Researcher: The target is the ABC-type transport auxiliary lipoprotein component domain-containing protein from Nitratiruptor.

Target sequence: MRFVWLIALLMMGCAQKVYHQPYIETTAHYHTKIFIGVADVELPDYLLIDKILVQEESERFIDFALAGEPDELLTKRLIAYLRSYLGNENVLHYPWEGDKVPRCIVKLHVDAIYIHADQLVIEGYYFDKKFVVKKDLQENIQQTFDSALQNLYAMVAKDVAKRCLHKKIDAN

Starting minibinder: HRWWRGMGRRELRRFKRAVQRKNMPEIEAFLEREARRRRRRGGGSPEERAREFRARLERYLDRLADREMERLEAELEAQ

This is the structural model for those sequences.
Amino acid sequence: MRFVWLIALLMMGCAQKVYHQPYIETTAHYHTKIFIGVADVELPDYLLIDKILVQEESERFIDFALAGEPDELLTKRLIAYLRSYLGNENVLHYPWEGDKVPRCIVKLHVDAIYIHADQLVIEGYYFDKKFVVKKDLQENIQQTFDSALQNLYAMVAKDVAKRCLHKKIDAN
Amino acid sequence: HRWWRGMGRRELRRFKRAVQRKNMPEIEAFLEREARRRRRRGGGSPEERAREFRARLERYLDRLADREMERLEAELEAQ
């Protein structure tokens, strides 16, 4: 009796945090075997605090946590997306061990993620190309985030194909 | 000599995230103060103000990480 009551009291003191596992996918558009390196996604430090900034008349935050280290998880998802899109198992985390020289190195910089005017906005650059992805808020932020990420990774994949599948490695 | 300078990129990010989790009440207090300060001072477009807010938050988080790293270094030297 007393022991069970103590256990119940301890459980009432625990707060549970919802962690989101992003889900994005694509189908093959190419089949290639060239080596493509994917560097860690670059994020500002404030994106590590398990919150999304809401930028309206004033700033506030909502809770949003990923199921893992944000930069590592976004990098892993990008690699998986590029492997599927390019039909290419040689899309790998960079740097790697050994002498293999990648045909291309993909470095995605995410400069900001925020909510403004009822849209989730992701801003950044890759290949010196600036991007802005906007998605209207859906029923939940998790679904909105996955849709925005889908659009971003589709943009990256198309540019990787355009830029890397025909690029010749410099011999000098 | 700062031993953490040899950390890999992922190790450093994991450290920064751990520091932020440890100090979330302080970070939340900072966010509240900055939101009040910005409303009272005004100025600039909404977009410019939002960028400035994010920049100030970044600088604060950098200082917080440095503070915790220096504290840990000092504890190791005291052993």

Modeller: All structures and binding outcomes here are computed predictions, and none has been measured.

Researcher: Should K16R+R17E worry me or encourage me?

Modeller: Worry you: binding is predicted to be far worse. Binder Lys16 starts with a salt bridge to target Asp45. Binder Arg17 pairs with target Asp50 and Glu69, rests against Leu48 and Pro70, and hydrogen-bonds to the Gly68 backbone. The variant has no reliable pose, so its contacts are unknown, but glutamate would plausibly be repelled by those acids.

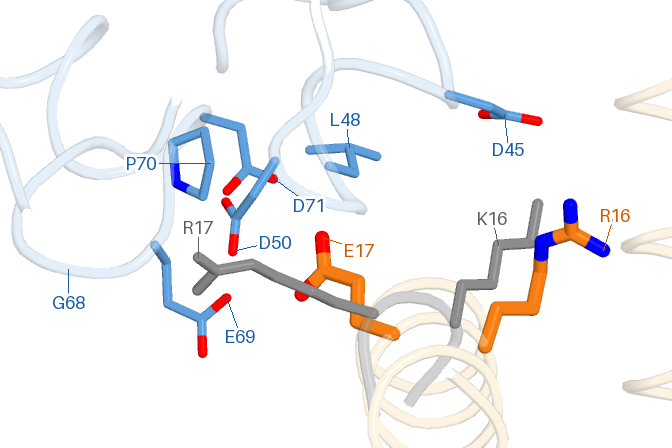
K16R+R17E, with old side chains gray, new ones orange, and target residues including Asp45, Asp50 and Glu69 blue. Here and below, any dashes link polar atoms that lie close in one sampled model; a bond that most other predictions lack is treated as absent in the text.

Researcher: Summarise what K16Y+R17Y does to binding.

Modeller: Predicted binding is greatly reduced, and the binder cannot be placed with confidence. Neutral tyrosines cannot replace the salt bridges to target Asp45, Asp50 and Glu69, so losing positive charge here may be costly even without added repulsion.

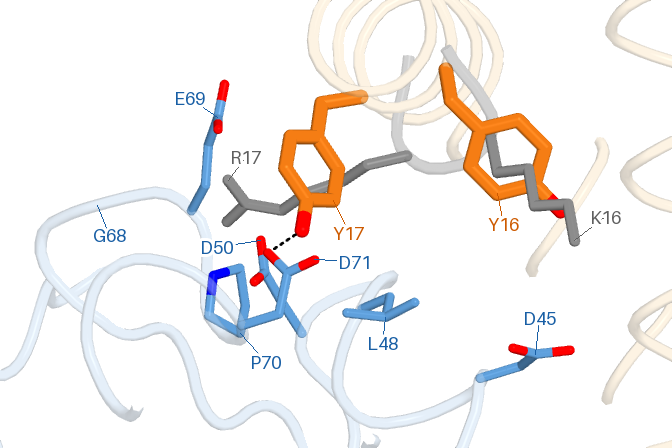
K16Y+R17Y beside target Asp45, Leu48, Asp50 and Glu69.

Researcher: Would A50N+R54Y bind any differently from the incumbent, still our starting design?

Modeller: Yes, more weakly, by prediction. Binder Asn50 hydrogen-bonds to target Gln55, where alanine only packed. Binder Tyr54 keeps arginine's packing against target Tyr46, Leu53 and Ala112, but hydrogen-bonds to Tyr46 instead of Gln55. These modest local changes don't clearly explain the drop.

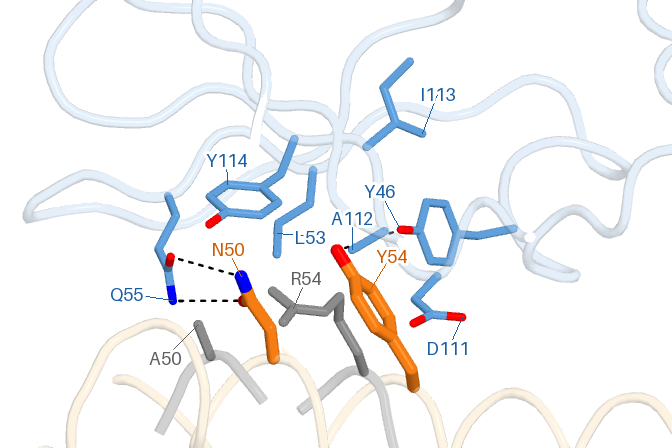
A50N+R54Y with target Tyr46, Leu53, Gln55 and Ala112.

Researcher: R17Y+R54T: good idea or bad?

Modeller: Bad; modelled binding drops. Binder Tyr17 keeps only target Leu48, losing the salt bridges, while the shorter binder Thr54 reaches only target Tyr46. Either loss could be responsible.

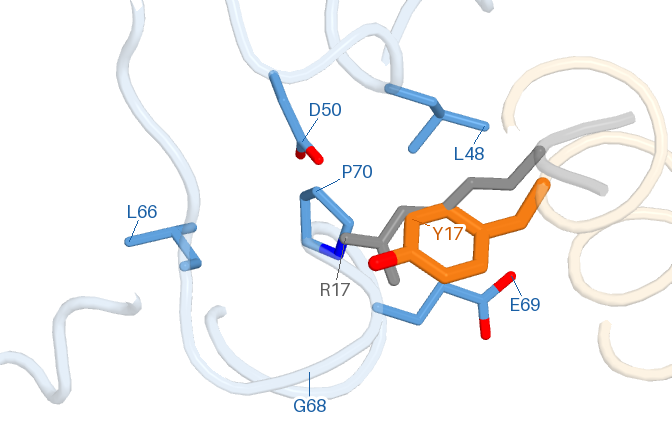
R17Y near target Leu48, Asp50, Glu69 and Pro70.

Researcher: Is R10N+F53W cause for concern or for hope?

Modeller: Concern: predicted binding is much worse. In the incumbent, binder Arg10 forms a salt bridge with target Asp40 and a hydrogen bond with His93, and binder Phe53 lies against target Leu53, Glu59 and Phe61. No dependable pose emerges for the variant. Asparagine may lack the necessary reach and charge, or tryptophan may be too bulky.

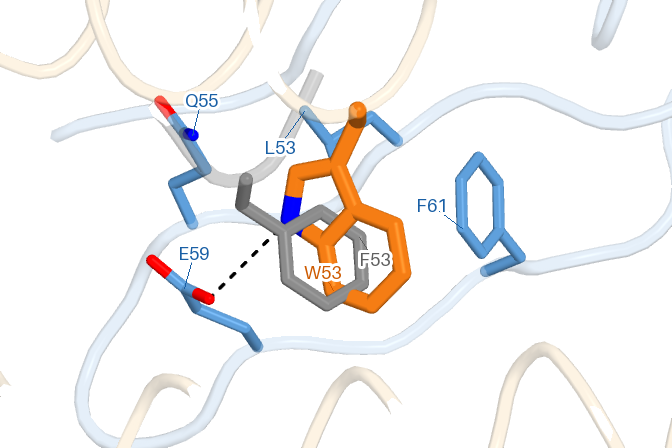
F53W with target Leu53, Glu59 and Phe61.

Researcher: Sum up the effect of Q20K+F53I.

Modeller: A large fall in predicted binding. Binder Gln20 originally hydrogen-bonds to the backbone of target Asp45 and touches Ile49. Lysine might fit that spot poorly, and isoleucine reshapes binder position 53, but without a trustworthy pose I can't separate the effects.

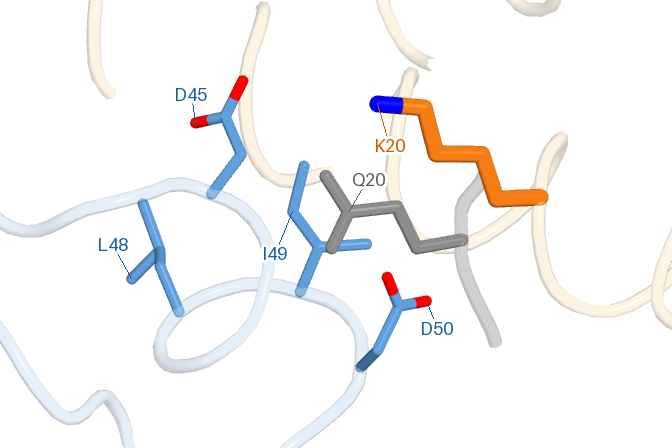
Q20K near target Asp45, Leu48 and Ile49.

Researcher: Does K16R+E58S change binding relative to the incumbent?

Modeller: Yes, it is expected to weaken it. Binder Arg16 only grazes target Asp45, losing lysine's salt bridge despite keeping the charge. Binder Ser58 hydrogen-bonds to that aspartate but gives up glutamate's bonds to the backbone of target Asp45 and Tyr46. Binder Arg13 also loses its bridge to Asp45, suggesting a looser hold around that residue.

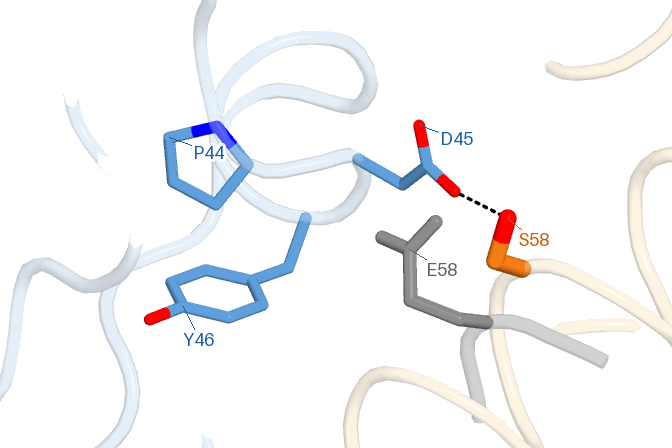
E58S beside target Pro44, Asp45 and Tyr46.

Researcher: Is R10Q+R14D a good move or a bad one?

Modeller: Bad; computed binding falls sharply. Binder Arg10 and Arg14 normally pair with target Asp40 and Glu72, respectively. The variant's placement is uncertain, but removing one charge and reversing the other probably suits this acidic patch poorly.

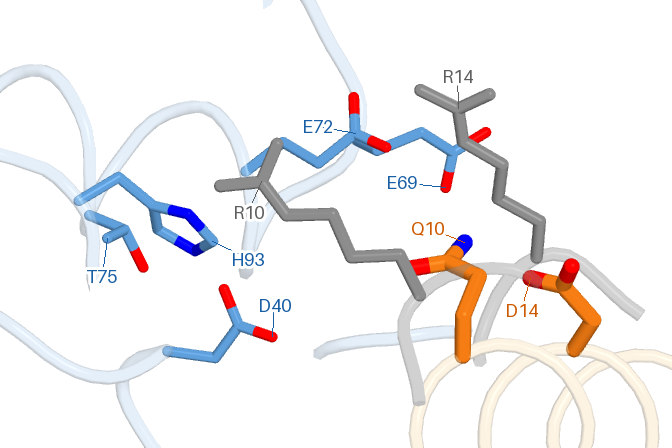
R10Q+R14D with target Asp40, Glu69, Glu72 and His93.

Researcher: Should I be uneasy or hopeful about R14K+K16H?

Modeller: Uneasy: binding is predicted to worsen greatly. Binder Lys14 preserves the contacts with target Glu69 and Glu72, but binder His16 hardly reaches target Asp45, and binder Arg13 again loses its bridge there. That points toward position 16, although this round doesn't isolate it.

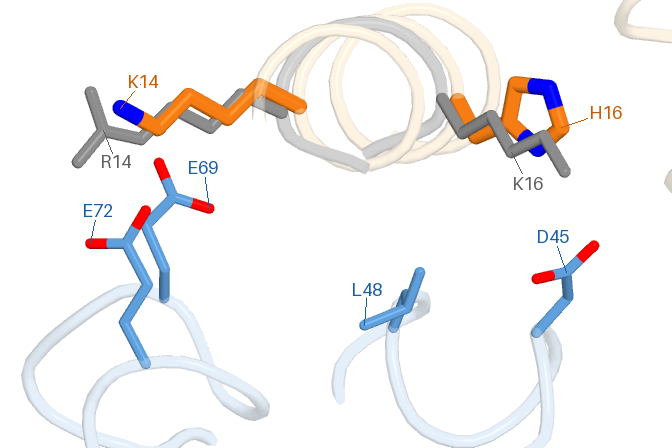
R14K+K16H near target Asp45, Glu69 and Glu72.

Researcher: Give me the binding consequence of A50Y+E58N.

Modeller: Essentially unaltered in the prediction, so the incumbent stays. Binder Tyr50 adds hydrogen bonds with target Gln55 and Glu56 and packing against His116. Binder Asn58 removes a negative charge beside target Asp45 while still bonding to its backbone. Losses elsewhere, including binder Phe53 against target Phe61, may offset those gains.

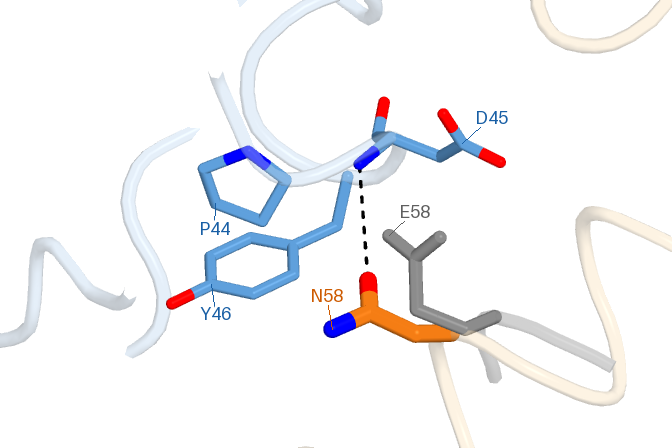
E58N with target Pro44, Asp45 and Tyr46.

Researcher: Would R10F+R21K bind any differently?

Modeller: Yes, more weakly in the model. Binder Phe10 merely brushes target Glu72, without arginine's links to Asp40 and His93. Binder Lys21 no longer sits close to the like charge of target Lys17, but loses the salt bridge to Asp50. The missing charge pairs are a likely cause.

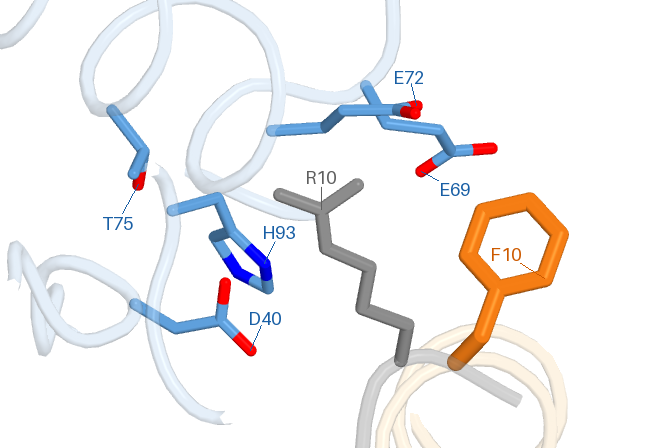
R10F beside target Asp40, Glu72 and His93.

Researcher: P46E+E58N: good or bad for binding?

Modeller: Good; predicted affinity rises, and this becomes the incumbent. Binder Pro46 had no steady contact, and Glu46 only skims target Glu56 and His116. Binder Asn58 touches target Pro44, Asp45 and Tyr46 more lightly than glutamate did, while binder Arg13 gains a bridge to target Glu42. Relieving repulsion with Asp45 may help, but E58N brought no net gain alongside A50Y, so the credit belongs to the pair.

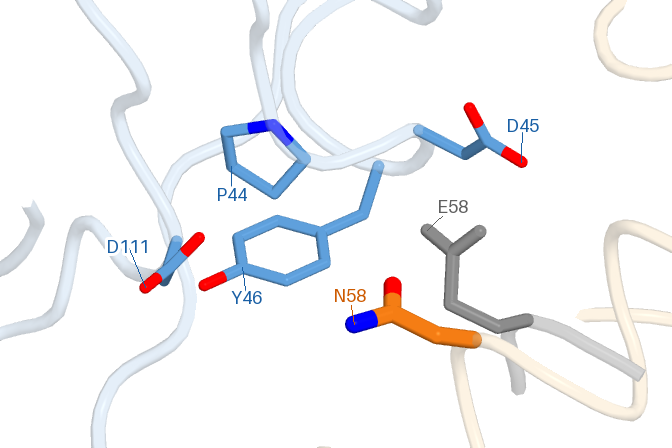
E58N near target Pro44, Asp45, Tyr46 and Asp111.

Researcher: On that new incumbent, should I fear or welcome R21N+A35N?

Modeller: Fear it: predicted binding is far weaker, with no reliable pose. Asparagine cannot reproduce binder Arg21's salt bridge to target Asp50, and may fit poorly where the small binder Ala35 rests against target Glu59.

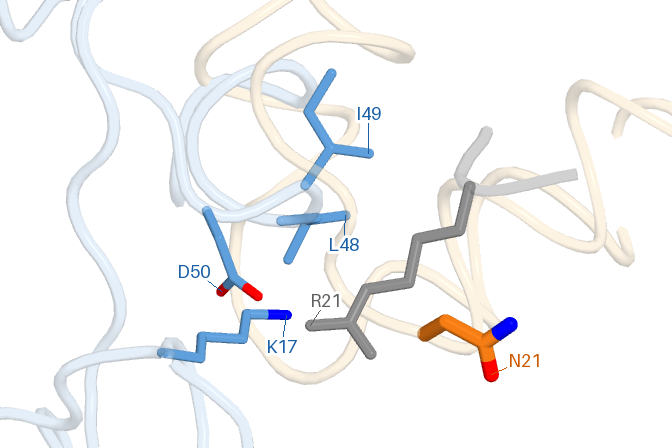
R21N, laid onto the earlier design's pose, with target Lys17, Ile49 and Asp50.

Researcher: Summarise the result of Q20N+F53T.

Modeller: Enhanced binding is predicted, and both substitutions carry forward. Binder Asn20 keeps glutamine's contact with target Ile49 and adds a hydrogen bond to the Leu48 backbone. Binder Thr53 retains target Glu59 but leaves Leu53, which binder Leu31 now contacts. Binder Met24 and Glu28 also gain packing against target Phe61. The smaller side chains may let the helices settle differently, though neither is tested alone.

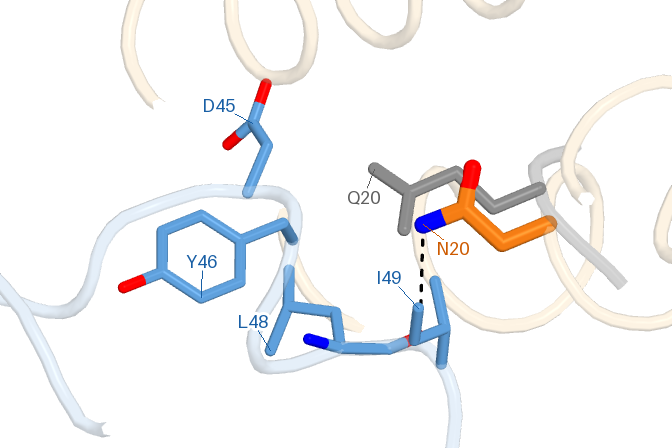
Q20N beside target Asp45, Leu48 and Ile49.

Researcher: Would E28P+R38E differ from this incumbent in binding?

Modeller: Yes, it is predicted to bind far more weakly. Binder Glu28 and Arg38 formed salt bridges with target Lys51 and Glu59, respectively. Neither replacement holds a steady contact, and the pose shifts. Proline may disturb the helix, while the new glutamate may be repelled by Glu59.

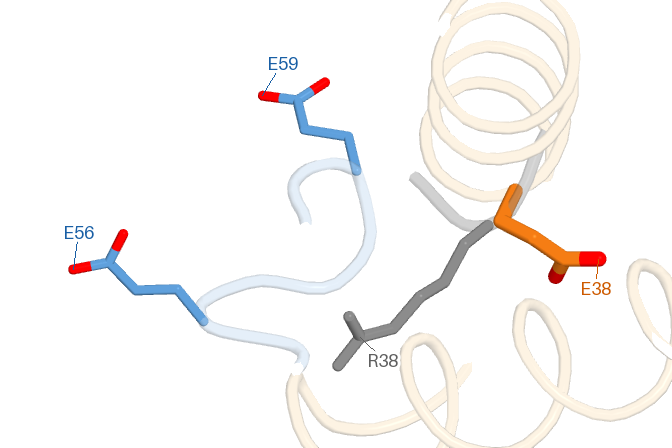
R38E with target Glu56 and Glu59.

Researcher: R39A+L61V: good idea or bad?

Modeller: Bad; expected binding drops. Binder Arg39 only brushed target Glu57 and Ser58, and alanine makes no steady contact. Binder Val61 meets target Asp45 and Tyr46, as leucine did. The cost may be indirect, since binder Arg10 loses packing against target Asp40 and binder Arg13 loses its bridge to target Asp45.

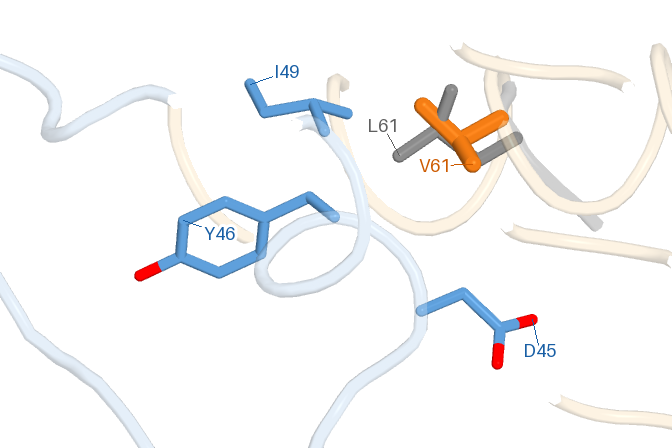
L61V near target Asp45, Tyr46 and Ile49.

Researcher: Which design is best overall?

Modeller: The one carrying Q20N+P46E+F53T+E58N. It has a confidently modelled interface and is predicted to bind far better than the start.

Final sequence: HRWWRGMGRRELRRFKRAVNRKNMPEIEAFLEREARRRRRRGGGSEEERARETRARLNRYLDRLADREMERLEAELEAQ

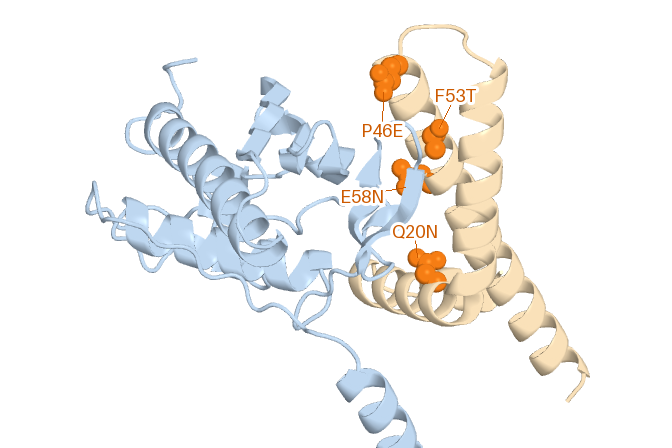
The final complex, with the target pale blue, the binder pale orange, and the Q20N+P46E+F53T+E58N side chains as orange spheres.

Researcher: What does this target want from a binder?

Modeller: The predictions favor positive side chains along the binder's second helix: Arg10, Arg13, Arg14, Lys16, Arg17 and Arg21, facing target Asp40, Asp45, Asp50, Glu69 and Glu72. Further along, binder Glu28 and Arg38 complement target Lys51 and Glu59. Shape seems to matter too, since swapping lysine and arginine keeps the salt bridge at binder position 14 but not at 16 or 21.

They also favor hydrophobic packing, with binder Met24, Ile27, Leu31, Leu57 and Leu61 covering target Tyr46, Ile49, Leu53 and Phe61, helped by the long binder Arg54. Short, neutral asparagines at binder positions 20 and 58 hydrogen-bond to the target backbone, with predicted gains when paired with Thr53 and Glu46, respectively.

The predictions argue against removing or reversing the charges facing target acids, replacing binder Lys16, or putting proline within the contact helix. Because every round changes two residues, these preferences for individual positions remain inferences.